The target is a helix-turn-helix protein from Chitinophagaceae, possibly a single domain of it.

Target sequence: MARKAKQKVVIQTISDKEIDAIHLAIGKMLKERREALNATIDDFAYQVNISRSGLIRIEKGQDLTLRSLLKVVRGLGTTPEELFSAIPHKSSK

Starting nanobody, numbered sequentially along the chain: QVQLVESGGGLVQAGGSLRLSCAASGSTGDINIAGWYRQAPGKQRELVAAIFIKGIINYADSVKGRFTLSRDNAKNTVYLQMNSLKPEDTAVYYCNVVARRRYWGQGTQVTVSS

The predicted pose of the binder on its target:
């Protein structure tokens, strides 16, 4: 054995409830920022090259892809880093 | 860095017209959104008009039909033509440019006398 005790790595997990809460927070923030531009769902979805239904699902806090998030975030003039930093109690990555 | 230079504000009688301009300079990169917001004393800043990179233009309901936003890409400049001005249009008008970050102008006062 090494002279120094071997440290155990503790793997942190995230619950579905926490994931759902993060999706809801992201969806709400994205919707609010789109509405602040007075942009309809149809016009904004066209502008950032995603489907209308895809944008609706994102704003409702349903699961989203990284591809769709990047399109929406760039279209709003922000970054993933800034967006995740604004999540309450939260953390961006 | 992006620097915004606004001009064209001032005092005008109700029913009159003003044209605001906003020139963007510096490391603009791709500009996704450009337009104008306004803030009257004691009120929150509100959208007036914005043009998106693909050319869609959104207006606040209160200015539709009276204000026209236009863009000169060669000069990196947006214009707000304000016609049929009303006293309730009195506010500080801010140019806004959205690229990799959101940038604001210094603001220009528009005062519409009755």

All structures and binding outcomes here come from computational prediction, and none has been measured.

The first candidate makes the CDR3 swaps p.Val98Arg and p.Arg101Lys, and it underperforms the starting design in silico. Neither nanobody can be placed reliably on the target, so no contact explains the difference. The starting design remains the reference.

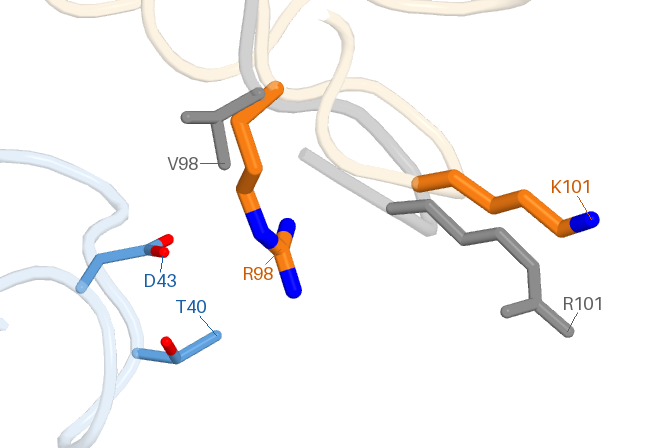
p.Val98Arg and p.Arg101Lys with target Thr40 and Asp43; old side chains are gray, new ones orange and target residues blue. Here and below, any dashes link polar atoms that lie close in one sampled model; the text counts only contacts that most of the models share.

Combining p.Lys54Glu in CDR2 with p.Val98Tyr is predicted to impair binding. One swap reverses a charge and the other adds an aromatic ring, but with placement still uncertain, neither can be blamed. Both are dropped.

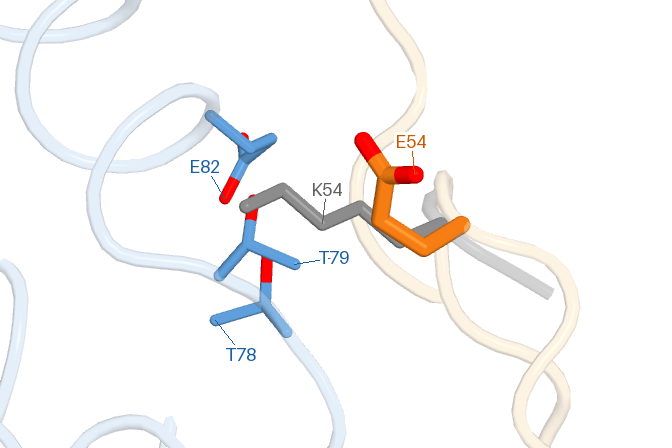
p.Lys54Glu with target Thr78, Thr79 and Glu82.

With p.Ile33Leu in CDR1 plus p.Ile56Leu and p.Asn58Asp in CDR2, the nanobody is predicted to bind more weakly. These swaps shift branch points and add a negative charge, but there is again no dependable interface to interpret. The reference stays.

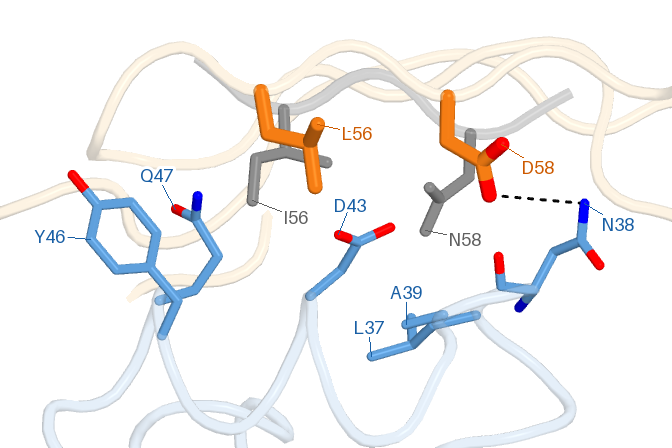
p.Asn58Asp and p.Ile56Leu with target Leu37, Asn38, Ala39, Asp43, Tyr46 and Gln47.

The pairing of p.Asn32Gln in CDR1 and p.Val98Ala is predicted to improve binding and becomes the reference. A well-defined complex emerges, with binder Gln32 against target Arg74 at a helix end and binder Ala98 against Gly77 in the following loop. Glutamine reaches farther than asparagine, and a small alanine may let CDR3 approach the target backbone, though their contributions cannot be separated.

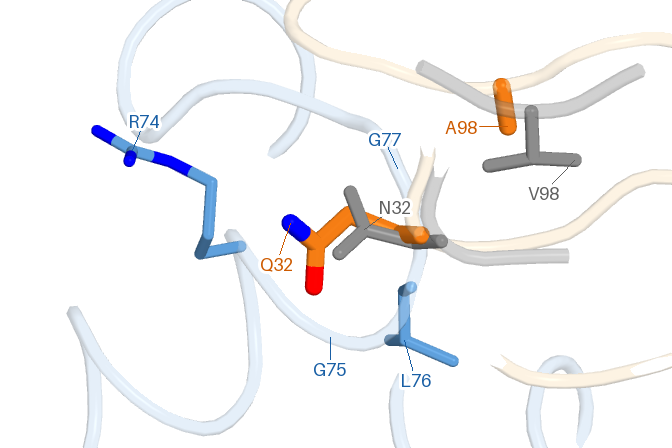
p.Asn32Gln and p.Val98Ala with target Arg74, Gly75, Leu76 and Gly77.

Next come p.Lys54Glu and, in CDR3, p.Arg100Lys, which are predicted to destabilize the complex greatly and are discarded. The placement becomes uncertain again. In the reference, binder Lys54 lies along target Tyr46 and Gln47 and hydrogen-bonds to Asn49 and the Tyr46 backbone. Glutamate cannot donate such bonds, making it the likelier culprit. Lysine at binder position 100 meanwhile retains a positive charge that sat close to target Arg74.

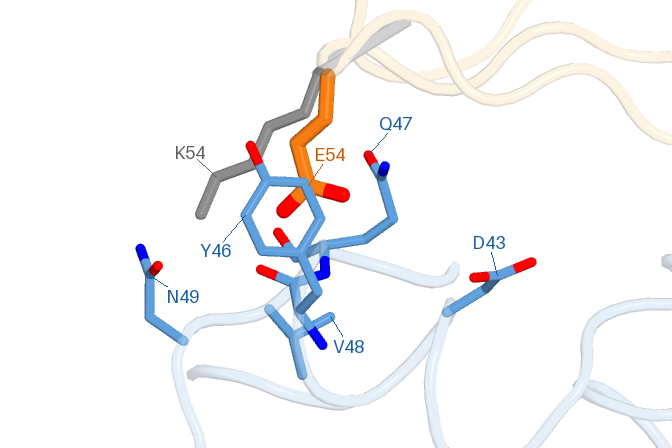
p.Lys54Glu with target Asp43, Tyr46, Gln47, Val48 and Asn49.

A candidate carrying p.Asn58Thr and p.Tyr59Gly in CDR2 along with p.Arg100Gly outperforms the reference by a wide margin in silico and replaces it. The repulsive pairing with target Arg74 disappears, and binder Gly100 and Ala99 both form backbone-to-backbone hydrogen bonds with target Gly77. Relief of charge and a closer main-chain fit plausibly help, although no swap is isolated.

In CDR2, Thr58 keeps the hydrogen bond to the backbone of target Leu37, loses the one to Asn38, and rests against Asn38 and Ala39. Binder Gly59 preserves the backbone bond that tyrosine made to Asn38. The gain comes even though binder Lys54 loses its bond to target Asn49.

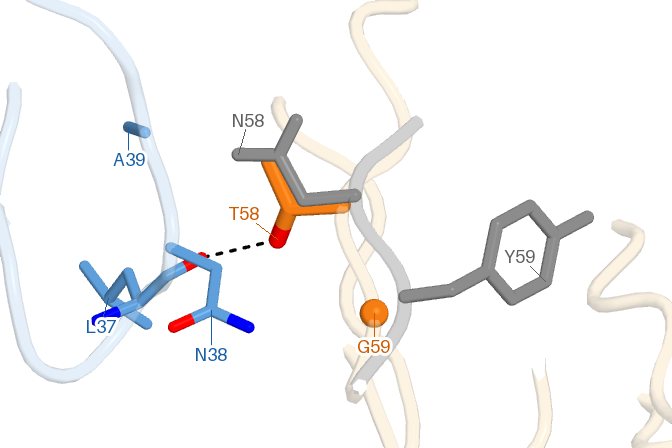
p.Asn58Thr and p.Tyr59Gly with target Leu37, Asn38 and Ala39.

Adding p.Ile53Arg in CDR2 and p.Arg102Asp in CDR3 is predicted to stabilize the complex, and this becomes the reference. The contacts do not explain why. Binder residue 53 only grazes target Gln47 before and after, and residue 102 makes no lasting contact in either form.

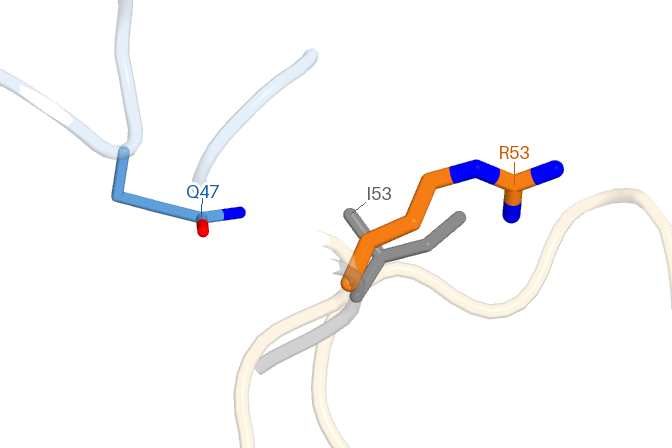
p.Ile53Arg with target Gln47.

The swaps p.Ile33Leu, p.Phe52Tyr and p.Arg53Lys are predicted to impair binding severely and are not kept. The complex is no longer well defined. In the reference, binder Ile33 meets target Leu37 and Leu76, while CDR2's Phe52 nestles among Leu37, Ala39, Phe44 and Gln47. This largely hydrophobic patch may tolerate neither a new hydroxyl nor altered branching. Binder residue 53, at the fringe, seems a less likely cause.

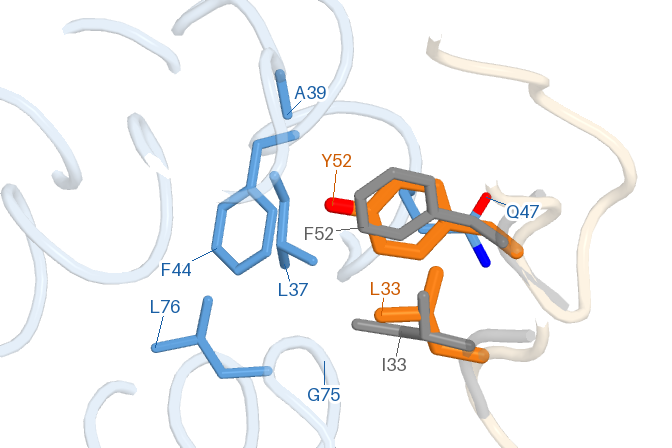
p.Phe52Tyr and p.Ile33Leu with target Leu37, Ala39, Phe44, Gln47, Gly75 and Leu76.

Much weaker binding is predicted for p.Ala50Pro with p.Ile56Leu and p.Gly100Asn, so the reference holds. No reliable placement remains. Binder Ala50 in CDR2 had only brushed target Leu37, but proline could distort its strand. Leucine may fit target Asp43 and Tyr46 differently from Ile56, and asparagine adds bulk where Gly100 bonded to target Gly77. Any of these could contribute.

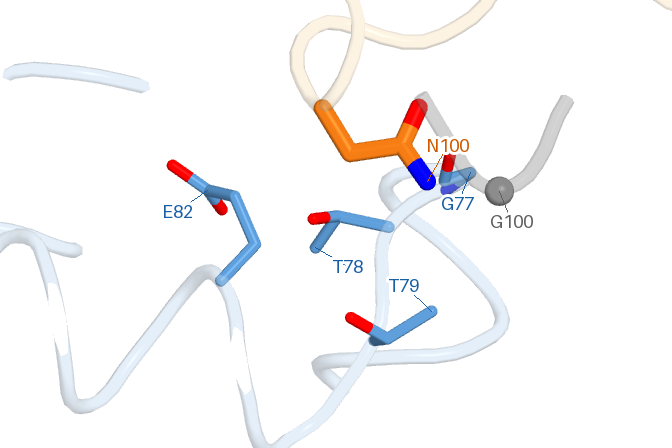
p.Gly100Asn with target Gly77, Thr78, Thr79 and Glu82.

When p.Lys54Leu accompanies p.Thr58Asn, the candidate underperforms in silico and is set aside. Binder Leu54 still lies against target Tyr46 and Gln47 and keeps its backbone bond to Gln47, but it has no amine to bond with the Tyr46 backbone. Binder Asn58 still touches target Asn38 and Ala39 but lacks the bond to Leu37. Keeping the packing apparently does not make up for the lost polar contacts.

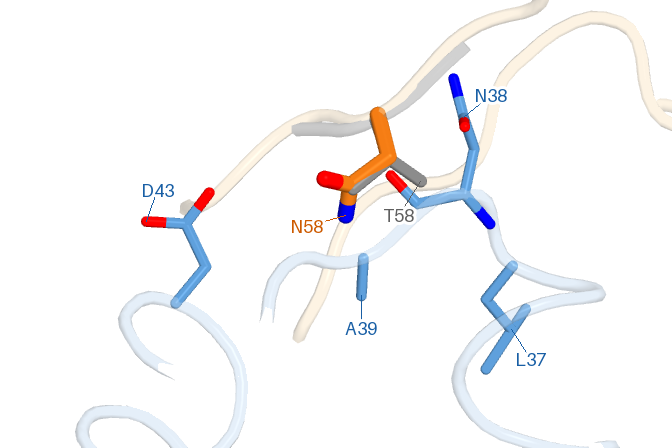
p.Thr58Asn with target Leu37, Asn38, Ala39 and Asp43.

Together, p.Phe52Val and p.Gly100Pro are predicted to destabilize the complex badly, and neither is retained. The nanobody's position becomes uncertain. Valine is probably too small to cover the target patch around Leu37 and Phe44. Proline restricts the backbone and has no amide hydrogen, which could disrupt the pairing with target Gly77.

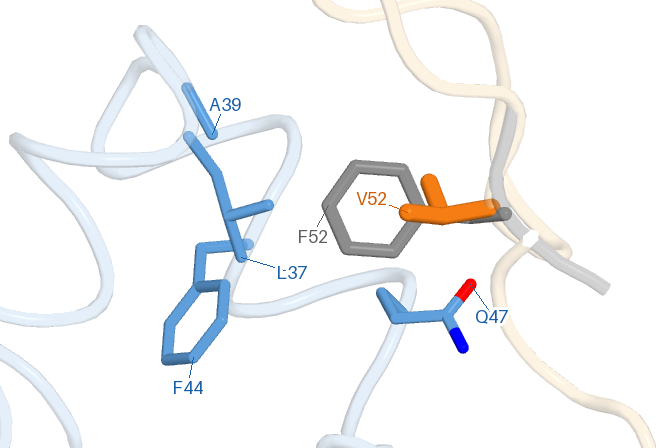
p.Phe52Val with target Leu37, Ala39, Phe44 and Gln47.

The candidate with p.Gly59Ala and p.Ala98Ile falls far behind the reference in silico and is dropped. Binder residue 59 still bonds to target Asn38 through its backbone, and residue 98 still touches target Gly77, so the contacts do not account for the decline. Both side chains grow, and crowding or backbone strain is one possibility.

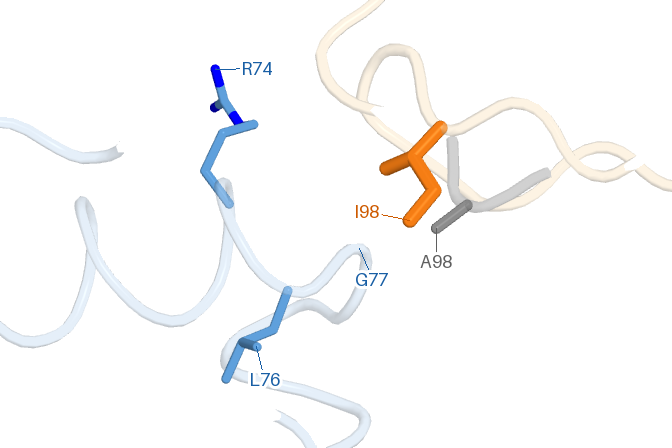
p.Ala98Ile with target Arg74, Leu76 and Gly77.

For p.Ala98Thr with p.Gly100Ile, the prediction is much weaker binding, leaving the reference in place. Binder Thr98 stays against target Gly77, but Ile100 loses the backbone bond to it and merely skims Arg74. Binder Ile33 also loses target Leu76, while Gln32 gains a backbone bond to target Gln47. The branched side chains may shift the nanobody out of its close fit.

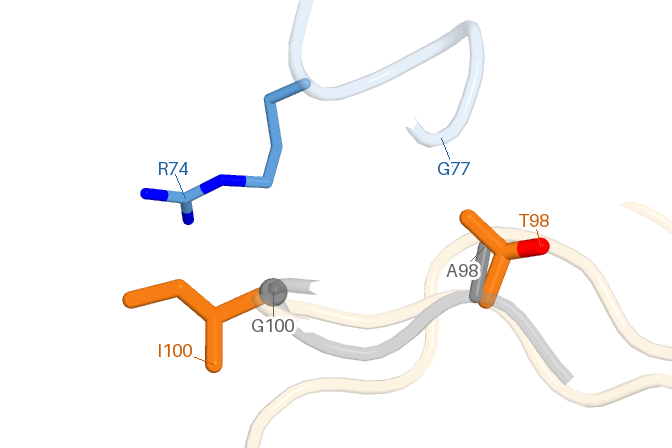
p.Gly100Ile and p.Ala98Thr with target Arg74 and Gly77.

Introducing p.Lys54Gln and CDR3's p.Ala99Leu is predicted to impair binding sharply, and both are discarded. Binder Gln54 engages target Gln47 but no longer Tyr46, and Leu99 trades the backbone bond with target Gly77 for a glancing contact. Binder Asp30 gains a salt bridge to target Arg74 and Ile56 gains contact with Gln47, but these apparently cannot offset the losses.

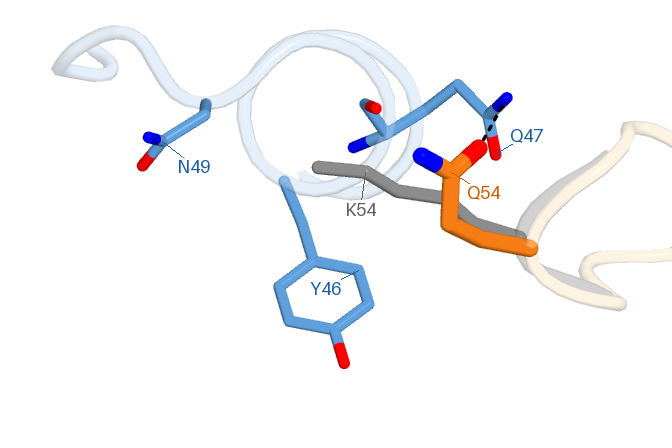
p.Lys54Gln with target Tyr46, Gln47 and Asn49.

With p.Ala50Gln and p.Lys54Asp, the complex is predicted to be far less stable, so the reference is unchanged. There is no trustworthy placement. Aspartate is short and, like glutamate, cannot donate lysine's hydrogen bond to the backbone of target Tyr46. Glutamine may also be too large and polar beside target Leu37.

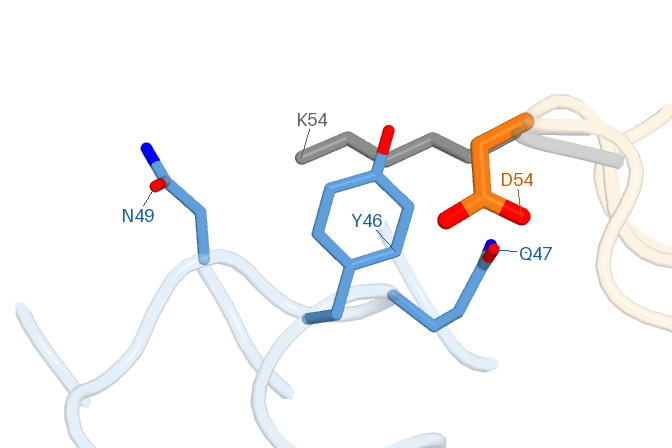
p.Lys54Asp with target Tyr46, Gln47 and Asn49.

Pairing p.Phe52Tyr with p.Ala98Glu underperforms heavily in silico and goes no further. As in the earlier candidate with binder Tyr52, the complex loses definition, consistent with a hydroxyl being unwelcome near target Leu37 and Phe44. Tyrosine is never tried alone, however, and here glutamate also brings bulk and charge to the spot facing target Gly77.

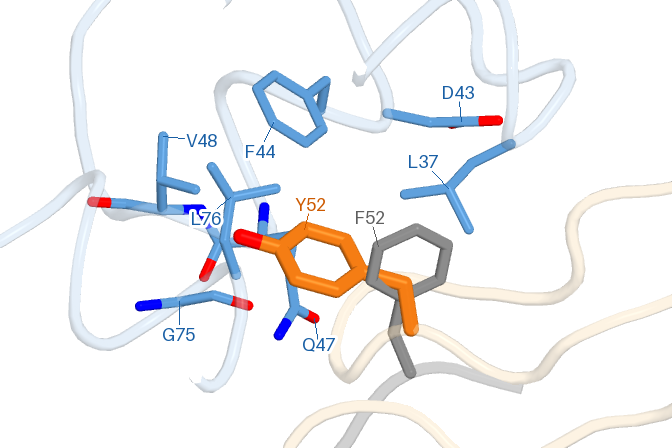
p.Phe52Tyr with target Leu37, Asp43, Phe44, Gln47, Val48, Gly75 and Leu76.

Restoring two starting residues through p.Gln32Asn and p.Gly100Arg is predicted to weaken binding greatly, and the reference stands. Placement is again unreliable. Binder Gln32 had lain against target Arg74 and Gly77, which the shorter asparagine may not reach. Arginine probably brings back the repulsion with Arg74 and disturbs the backbone pairing with Gly77.

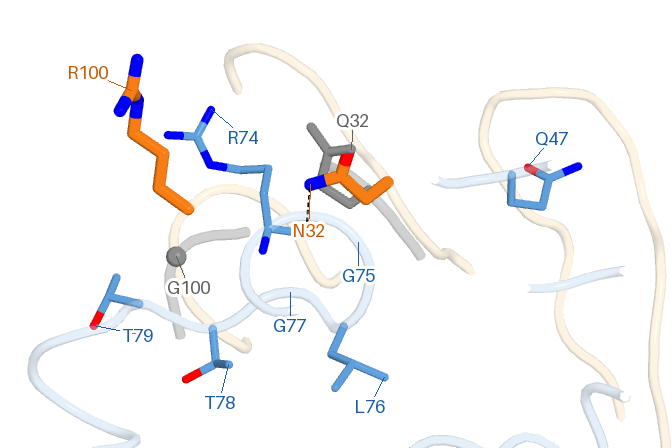
p.Gln32Asn and p.Gly100Arg with target Gln47, Arg74, Gly75, Leu76, Gly77, Thr78 and Thr79.

The combination of p.Ile56Trp and p.Arg101Lys is predicted to impair binding and is not adopted. Binder Trp56 leaves target Tyr46 for Ala39 and Gln47, staying against Asp43 and hydrogen-bonding to it. Binder Lys101 gains a backbone bond to target Gly77, which arginine only brushed. However, binder Phe52 loses target Leu37, and Thr58 loses its packing against Asn38 and Ala39 while gaining a bond to the Asn38 backbone. The large indole may be displacing its neighbors.

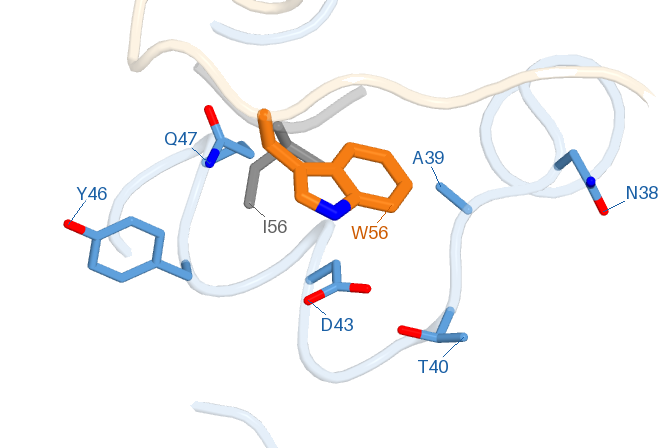
p.Ile56Trp with target Asn38, Ala39, Thr40, Asp43, Tyr46 and Gln47.

A candidate with p.Ile56Lys and p.Gly100Ala is predicted to bind far more weakly and is dropped. Binder Lys56 forms a salt bridge with target Asp43 but gives up Tyr46, and Gln32 gains hydrogen bonds to target Gln47. Binder Ala100 loses the backbone bond to target Gly77, keeping only light contact with it and with Thr78, Thr79 and Glu82. Even a methyl group may be too much here, although the lysine could share the blame.

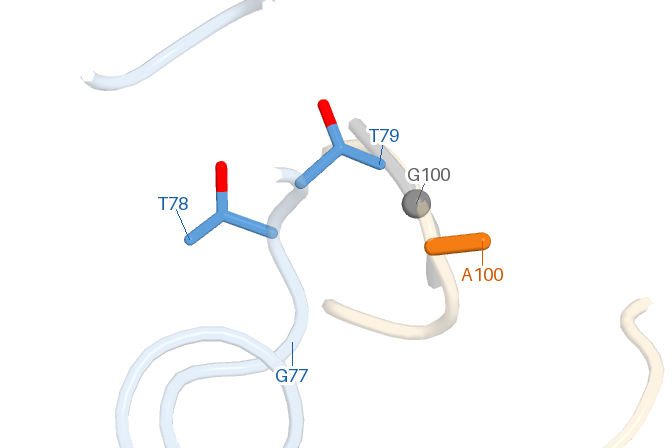
p.Gly100Ala with target Gly77, Thr78 and Thr79.

The best design overall carries p.Asn32Gln, p.Ile53Arg, p.Asn58Thr, p.Tyr59Gly, p.Val98Ala, p.Arg100Gly and p.Arg102Asp. It far outperforms the start in silico and has a confidently predicted interface.

Final sequence: QVQLVESGGGLVQAGGSLRLSCAASGSTGDIQIAGWYRQAPGKQRELVAAIFRKGIITGADSVKGRFTLSRDNAKNTVYLQMNSLKPEDTAVYYCNVAAGRDYWGQGTQVTVSS

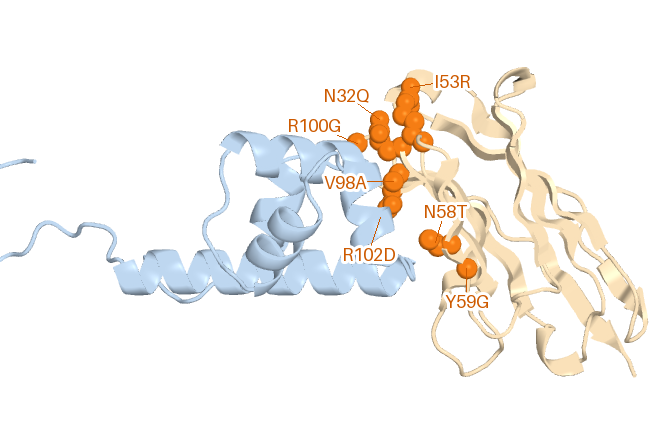
The whole final complex, with the target pale blue, the binder pale orange and side chains that differ from the start as orange spheres.

The predictions favor a hydrophobic center, with binder Phe52, Ile33 and framework Leu47 gathered around target Leu37, and Phe52 reaching target Phe44. Beside it, they favor binder Lys54 bonding to the backbone of target Tyr46, a moderately sized Ile56 against Asp43 and Tyr46, and Thr58 and Gly59 forming hydrogen bonds at target Leu37 and Asn38. At target Gly77 they favor the small binder residues Ala98, Ala99 and Gly100, which let the backbones meet, with Gln32 alongside target Arg74.

Since swaps always come in groups, preferences at single positions are inferences. With that caveat, the predictions argue against larger side chains at binder positions 98 to 100, positive charge at 100, acids or loss of the amine at 54, and a smaller or hydroxylated residue at 52. They also favor preserving the central packing and backbone hydrogen bonds over trading them for new salt bridges.